The starting design was a helical minibinder of 94 residues, modelled against bacterial dephospho-CoA kinase, the enzyme that completes coenzyme A synthesis.

Target: MLHVGLTGGIGCGKSTVAAMMREMGCHVLEADPLAHRLIEPGQPAYDEVIRGFGPGVRAADGRIDRAKLAAIVFADPAKLALLNRIVHPRVVEALDRELADLERAQPHVVAVVEAALLIESSYHERLDRLVVVWCEPEQQIERLLARGMARDQAERRIAAQMQMDQKRRMADDEIDCSGSLESTRRQVERLVAKLKQLAADATQKHHTRAR

Starting design: SEAEEIVKAFIRAAAERVVGLTAEELKEELKKNENLSDGMKELFVQLYVQAKQEYKDPEEVAELLAEILFDLFFGNPFFFTDGLTLVQFFLSLP

Computed backbone of the complex, before any changes:
């Protein structure tokens, strides 16, 4: 199974490309929504957080209020150690478990881990290939504004990522999202065909990267 | 919310602890932290350099860094504990 990272500049079309890859037979794991789910009511980490920090960290909807949790942690360094023991291994463990289950069920599939800060977190180093979506800086702003973000917030969010040229230099493959959706789709079709061939080749090499 | 304002105050205090450092000094301090990825350390150094280039007043630099840190870590649950680690590390500096 080939492990592919999908990332890109905020507002560049990462979600659109992920949807296209899913339509073309890739299995896409969305890391940001997964992290949200790990501390939802009914998850083991939720109960551990409530036991360790008390019921006062719940929001009105029953979910963990991260601001309340952070306020406790900042006041007490021992609580940070507790929170890390609860949460940190579960995010990585959940991704690893989903990838392992997928490999058993579909050993030749292209598995895609999609995250906004994939490079910045160094999670891309655990993967076989890195795909970076990009567009022009002016398009990033325009697309974020169209989603209702204030301009100064859009500028700060773009600044809070690694620069696009740095991301592109680290990429094994790029998707240019500056053009039409049809142009983007054609690039994704060519990429998926390439990745499927690499997945067929990597089945024997996977053992040297699995740790 | 009241909890969010408390969190912003802690993040601001953490930013104030580091604005007196050079970029090289900040990089050396971040190397001591074993819980943050190299990518997150590099990102923060980049943001730090950019903020110090934009503002001369340390107070304005700290305010900008605090806003960026809040949006980056508290808006993204994948990196929430990384954000807490960074802030607490800075609060622990002499």
């Amino acid at each position: 199974m080939l492990h592919v990272g999908l990332t890109g500049g905020i507002g560049c079309g990462k979600s659109t490309v992920a949807a296209m890859m899913r339509e073309m037979g890739c299995h896409v794991l969305e890391a940001d929504p997964l992290a949200h789910r790990l501390i939802e009511p009914g998850q083991p980490a939720y109960d551990e957080v409530i036991r360790g920090f008390g019921p006062g960290v719940r929001a009105a909807d029953g979910r963990i209020d991260r601001a309340k949790l952070a306020a406790i942690v900042f006041a007490d360094p021992a609580k940070l150690a507790l929170l890390n023991r609860i949460v940190h291994p579960r995010v990585v463990e959940a991704l690893d478990r989903e990838l392992a289950d997928l490999e058993r069920a579909q050993p030749h599939v292209v598995a895609v881990v999609e995250a906004a800060l994939l490079i910045e977190s160094s999670y891309h180093e655990r993967l076989d290939r890195l795909v970076v979506v990009w567009c022009e800086p002016e398009q990033q702003i325009e697309r974020l504004l169209a989603r209702g973000m204030a301009r100064d917030q859009a500028e700060r969010r773009i600044a809070a990522q690694m620069q696009m040229d740095q991301k592109r230099r680290m990429a094994d493959d790029e998707i240019d999202c500056s053009g039409s959706l049809e142009s983007t789709r054609r690039q994704v079709e060519r990429l998926v065909a390439k990745l499927k061939q690499l997945a067929a080749d990597a089945t024997q090499k996977h053992h040297t990267r699995a740790r | 919310s009241e909890a969010e304002e408390i969190v912003k105050a802690f993040i601001r205090a953490a930013a104030e602890r580091v604005v007196g450092l050079t970029a090289e000094e900040l990089k050396e301090e971040l190397k001591k932290n074993e819980n943050l990825s190299d990518g997150m350390k590099e990102l923060f150094v980049q943001l730090y350099v950019q903020a110090k280039q934009e503002y001369k007043d340390p107070e304005e630099v700290a305010e900008l860094l605090a806003e960026i840190l809040f949006d980056l870590f508290f808006g993204n649950p994948f990196f929430f504990t990384d954000g807490l680690t960074l802030v607490q590390f800075f609060l622990s500096l002499p």

The binder's first and fifth helices lay against the target's helical stretch from R66 to F74, while its third and fourth faced the target's E120, S121 and R156 to Q161. Between these patches, a binder loop carrying P77 and F78 reached toward the target's A35 and H36. All structures and effects described here were computed from predicted interfaces, and none was measured.

The first variant was L84H, replacing a fifth-helix leucine that packed against the target's A70, V73, F74 and L80. The predicted affinity fell sharply. No reliable pose emerged, probably because a polar imidazole suits such a greasy patch poorly.

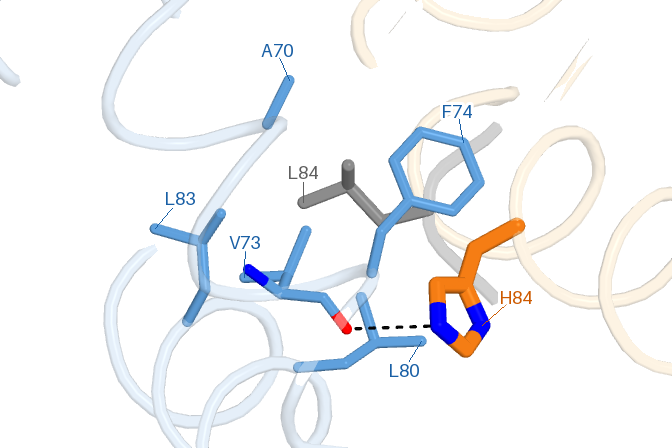
L84H beside the target's A70, V73, F74 and L80, with the old side chain gray, the new one orange and target residues blue. Throughout, dashed lines are the polar contacts of just the one model drawn; the text follows the consensus of the predictions, so the two can differ.

Next came G39S, L64A and V87M together. The binder's G39 grazed the target's I119, E120 and S122, its L64 grazed R156, and its V87 rested on the target's F74. Placed in the running best, still the starting design, they shifted predicted binding very unfavorably. The model could not place this binder with confidence, and the replacements could not be judged separately.

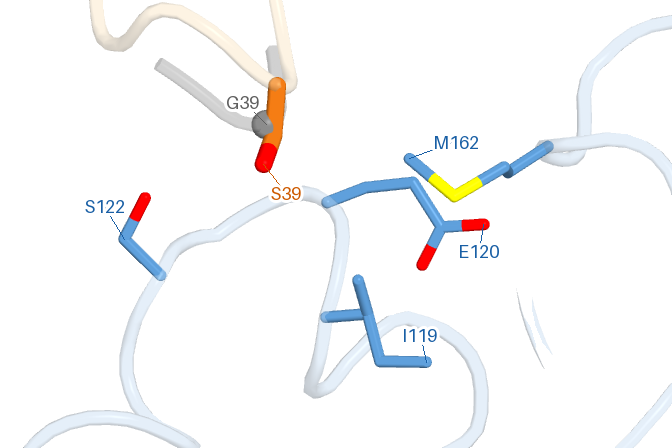
G39S with the target's I119, E120, S122 and M162.

E67K reversed the charge of a fourth-helix glutamate that formed a salt bridge with the target's R156. Carrying it, the binder was predicted to bind better, and it became the running best. The lysine packed against R156, and the binder's L72 gained the target's A160, although M40 and L84 each lost some packing. These contacts do not readily explain the gain, but that salt bridge was evidently dispensable.

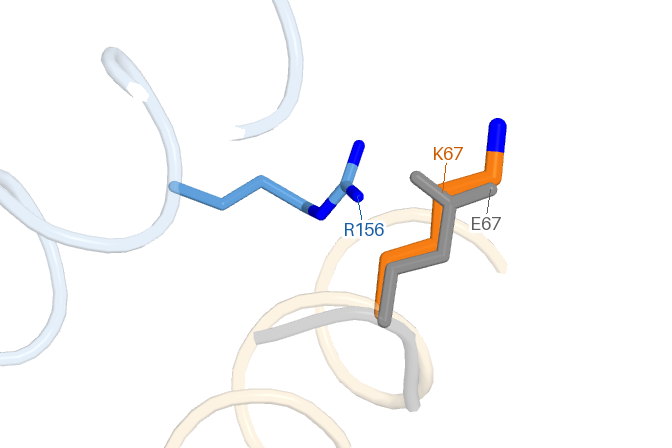
E67K next to the target's R156.

L43F and V87L enlarged two hydrophobic binder residues, the first lying on the target's E120, A160 and Q161, the second on its F74. The pair greatly weakened computed affinity. Both new side chains kept the same partners, so the contacts leave the loss unexplained; one site or both may lack room for extra bulk.

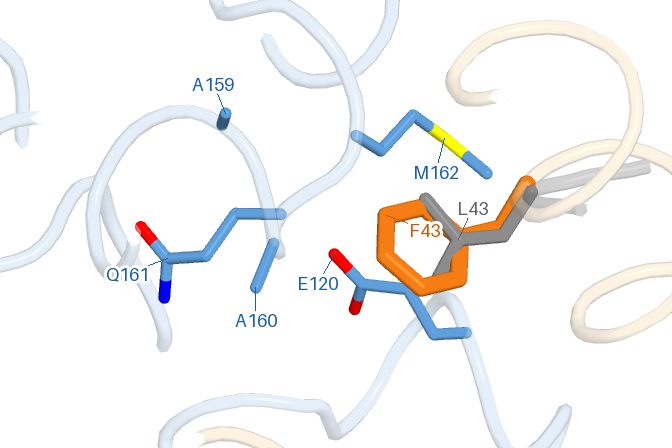
L43F against the target's E120 and A159 to M162.

F78Y added a hydroxyl to the loop phenylalanine, which in the running best touched the target's V91 and S121. Predicted binding moved unfavorably. The tyrosine lay against the target's D32 instead, suggesting that its polar tip drew the ring away from a more hydrophobic seat.

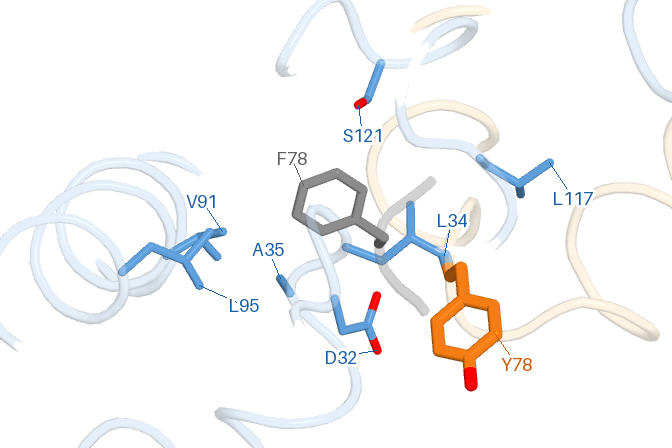
F78Y among target residues including D32, V91 and S121.

F78V put a small, branched side chain in place of that same ring. This binder was expected to bind worse than the running best. It took a different pose, with the valine's backbone hydrogen-bonded to the target's H36 and the residue packed against I39, R66, L83 and V87 of the target. Those new partners apparently did not make up for the ring.

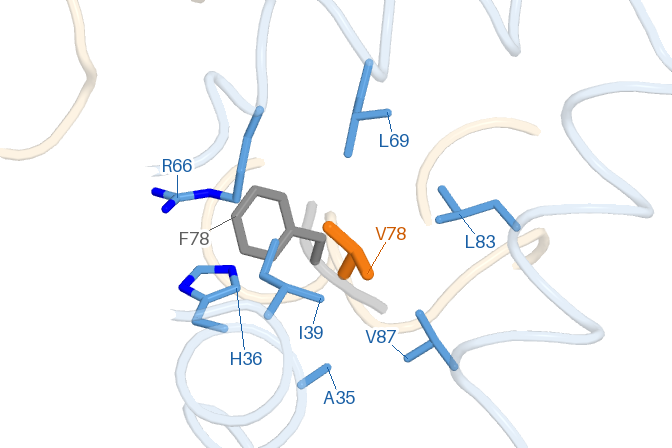
F78V near the target's H36, I39, R66, L83 and V87, with the old binder laid onto the new pose.

Q46R replaced a third-helix glutamine that by now only brushed the target's M162, Q163 and Q166. Modelled affinity weakened. The arginine kept just a glancing contact with M162, so a longer, charged side chain seems to have found no useful partner there.

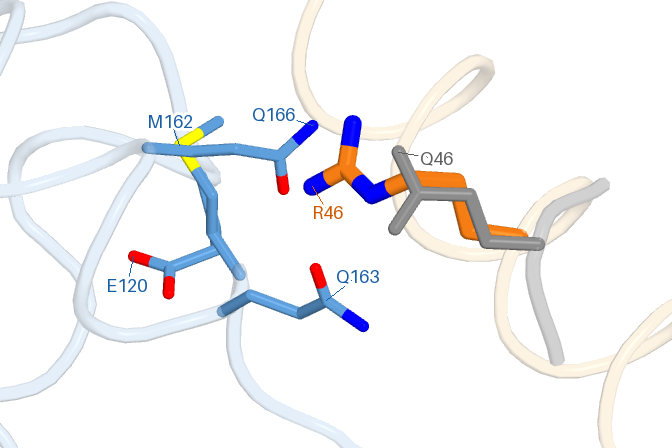
Q46R near the target's M162, Q163 and Q166.

I11F and G39E came together. The binder's I11 lightly touched the target's F74, and G39 lay just against its E120, S122 and M162. In the running best, they caused a large drop in predicted binding. No trustworthy pose was found. A glutamate beside the target's E120 could be both crowded and repelled, though the new phenylalanine may have contributed.

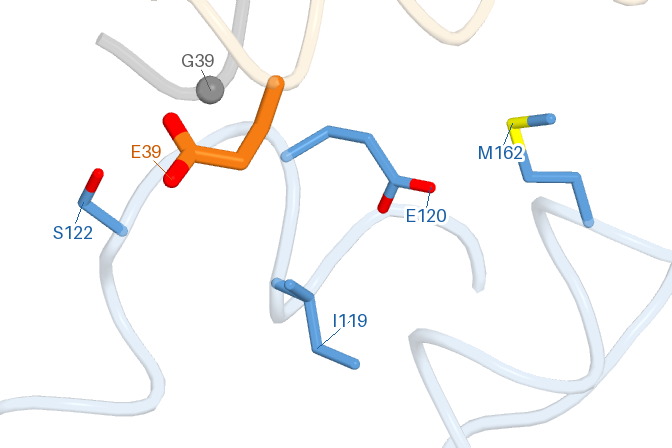
G39E beside the target's I119, E120, S122 and M162.

The next variant combined L21K, F74M and L84A. The binder's L21 had no consistent target contact, its F74 touched A67 and made a backbone hydrogen bond to R66, and its L84 sat on the target's A70, V73 and F74. It was computed to bind better, and all three replacements were carried forward. K21 stayed out of the interface, M74 kept the hydrogen bond and added A70, and A84 met the target's V73, F74 and L80. The binder's I11, Q46 and I68 also gained packing, while a few other contacts lapsed. Less bulky side chains may have let the helices settle closer, but no single replacement can take the credit.

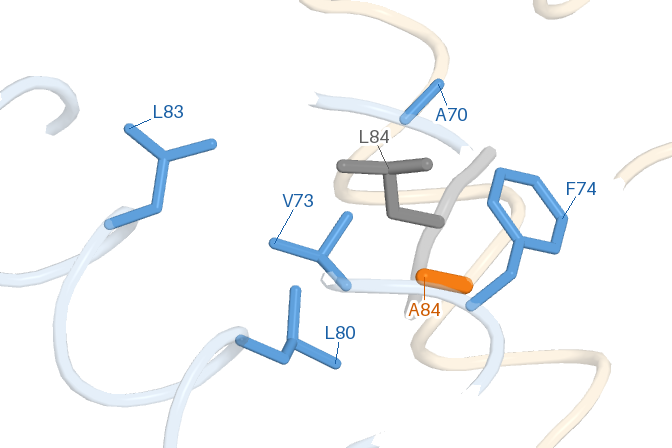
L84A with the target's A70, V73, F74, L80 and L83.

G39V replaced the third-helix glycine, whose backbone now hydrogen-bonded to the target's S122. Predicted affinity was much weaker. The valine touched the target's I119, E120 and M162, but the S122 bond disappeared, as did the bonds from the binder's S37 and M40 to the E120 backbone. A side chain here probably props the two backbones apart, which would also fit the variants containing serine and glutamate.

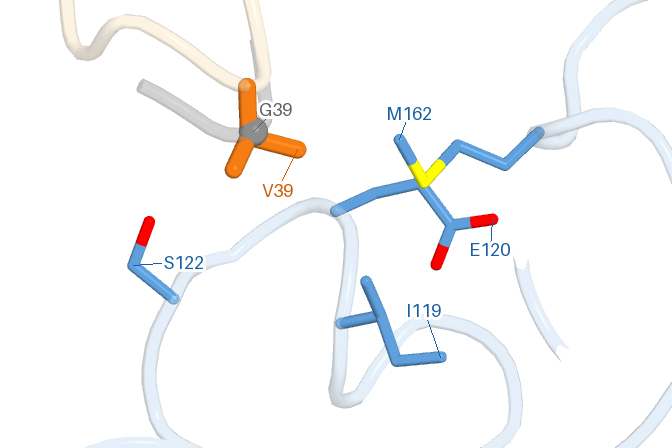
G39V against the target's I119, E120, S122 and M162.

D71E lengthened a fourth-helix aspartate that packed and paired with the target's R156. It shifted computed binding favorably and joined the running best. The glutamate lay along both R156 and R157, with its salt bridge now to R157. The binder's L43 gained the target's M162, while its N76 lost a backbone bond to R66. The extra methylene plausibly gave the carboxylate better reach among the arginines.

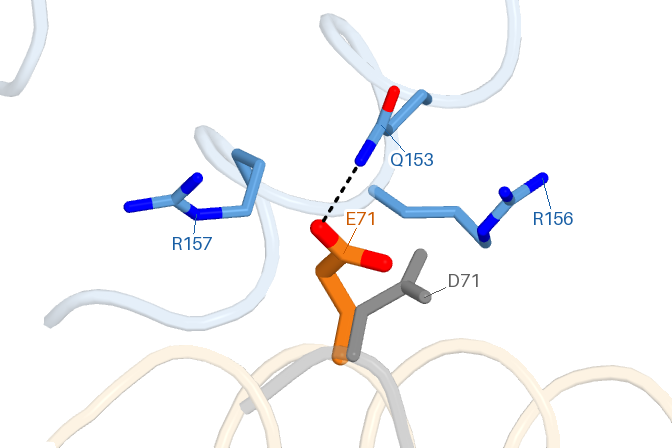
D71E facing the target's Q153, R156 and R157.

E71R and N76Q then changed that glutamate and a loop asparagine resting on the target's L117. With both, the binder was predicted to bind far worse. Its placement became uncertain. Setting an arginine against the target's R156 and R157 is the likelier cause, although N76Q was never tested alone.

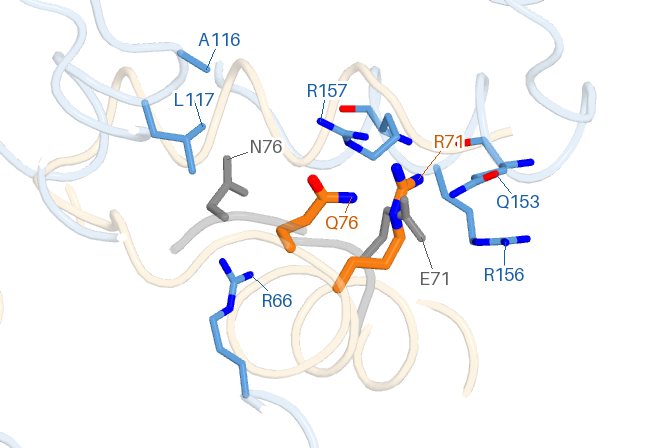
E71R and N76Q near the target's R66, L117, R156 and R157, with the variant laid onto the earlier design's pose.

A84F and V87S altered the fifth helix, where A84 met the target's V73, F74 and L80 and the binder's V87 also leaned on that F74. Expected affinity dropped steeply. There was no dependable pose to inspect. A ring at 84 could overfill the site, and serine at 87 would remove hydrophobic cover, so either might be responsible.

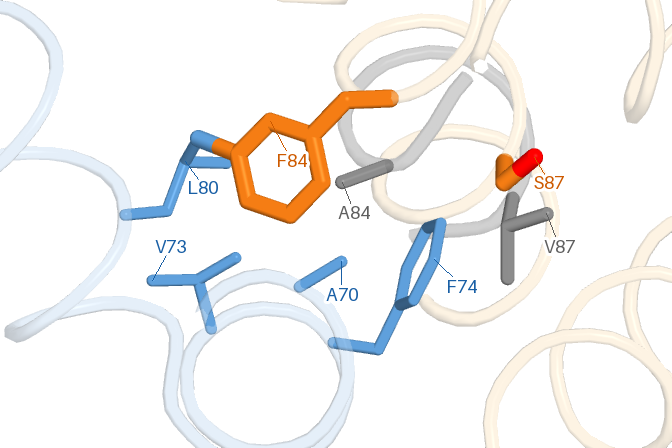
A84F and V87S by the target's A70, V73, F74 and L80.

T81L and L91R fell on the same helix. T81 packed against the target's L80 and L83, whereas L91 had no lasting contact. Together they moved predicted binding favorably and were kept. L81 extended to the target's V87, R91 skimmed its F74 and A75, and the binder's F78 gained L38 as P77 lost D32. Leucine looks the better match for those aliphatic neighbours, though its effect was not separated from the arginine's.

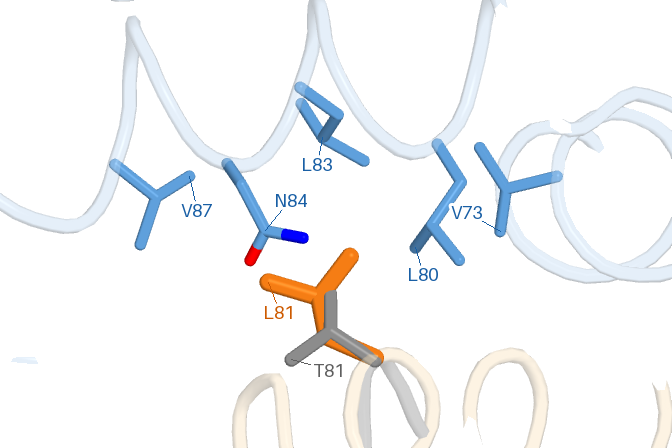
T81L among the target's V73, L80, L83, N84 and V87.

F10L, E42M and T85F were made at once. The binder's F10 covered the target's F74 and A75, E42 touched M162 and hydrogen-bonded to Q166, and T85 hardly reached L80. This variant was modelled to bind worse than the running best. L10 kept its partners, F85 packed on the target's L80 and N84, and the binder's Q88 and R91 gained hydrogen bonds. However, M42 lost the Q166 bond and F78 left the target's L38 and I39, losses that may have outweighed the gains.

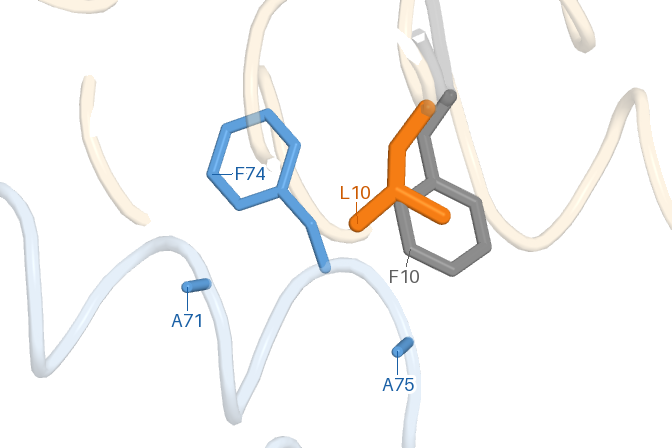
F10L beside the target's A71, F74 and A75.

F78A removed the loop ring, by now seated among the target's A35, L38, I39 and V87. This severely weakened predicted affinity. The alanine only grazed A35 and H36, and the binder's L81 lost the target's V87. Taken with tyrosine and valine, this suggests that the site needs a large, wholly nonpolar side chain.

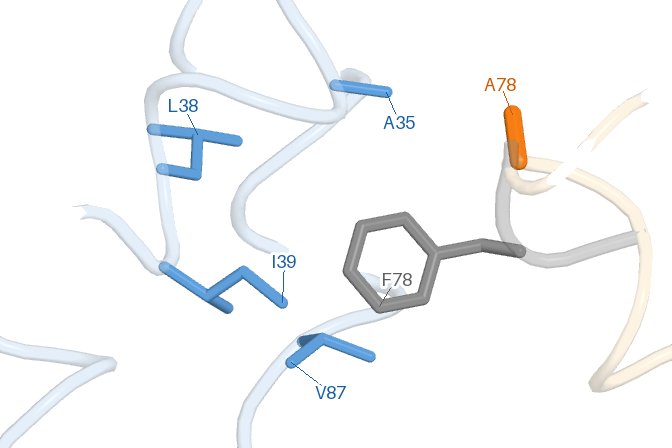
F78A with the target's A35, L38, I39 and V87.

M40F changed a third-helix methionine that held the target's E120 through a backbone-to-backbone hydrogen bond. In the running best, it shifted computed binding unfavorably. The bond survived and the binder's F73 gained the target's F74, but L43, F78 and L81 each lost a partner. The rigid ring may have disturbed the binder's seating indirectly.

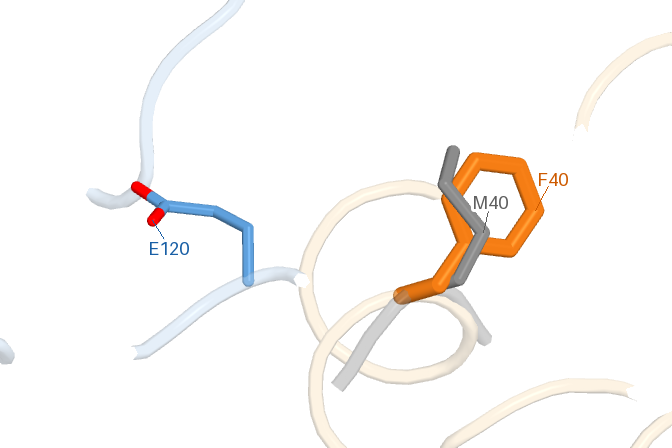
M40F next to the target's E120.

The best design overall was therefore the one completed by T81L and L91R, also carrying L21K, E67K, D71E, F74M and L84A. It had a confidently modelled interface and was predicted to bind far better than the start.

Final design: SEAEEIVKAFIRAAAERVVGKTAEELKEELKKNENLSDGMKELFVQLYVQAKQEYKDPEEVAELLAKILFELFMGNPFFFLDGATLVQFFRSLP

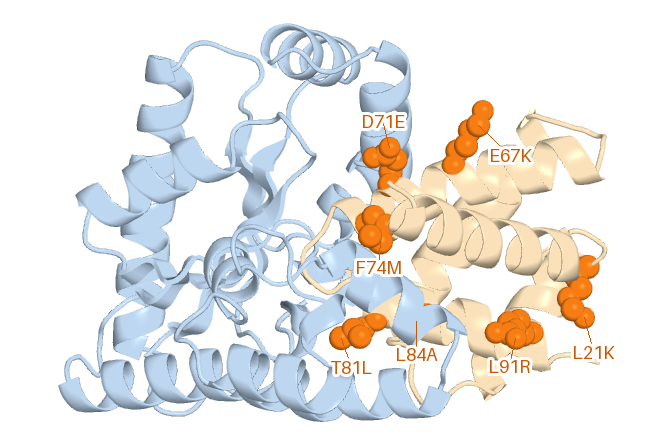
The final complex, with the target pale blue, the binder pale orange and side chains that differ from the start as orange spheres.

For this target, the predictions favor hydrophobic cover around its A70, V73, F74 and L80, supplied by binder positions 7, 10, 11, 80, 81, 84 and 87. Alanine at 84, leucine at 81 and methionine at 74 all fitted, though each arrived with other replacements. Histidine at 84 should be avoided, and every variant that changed the binder's V87 fared badly, though none changed it alone. Position 78 wants phenylalanine against the target's A35, L38, I39 and V87, rather than anything smaller or hydroxylated.

At the target's E120 and S122, the models favor a close backbone approach, with glycine at binder position 39 and methionine rather than phenylalanine at 40. Beside it, L43 supplies packing, and glutamine does better than arginine at 46. The target's R156 and R157 are best met by glutamate at 71, which paired with R156 in the final model, yet lysine was preferred to glutamate at 67. Acidic side chains therefore appear to help only where they are well placed, and extra bulk is best kept away from where the backbones meet.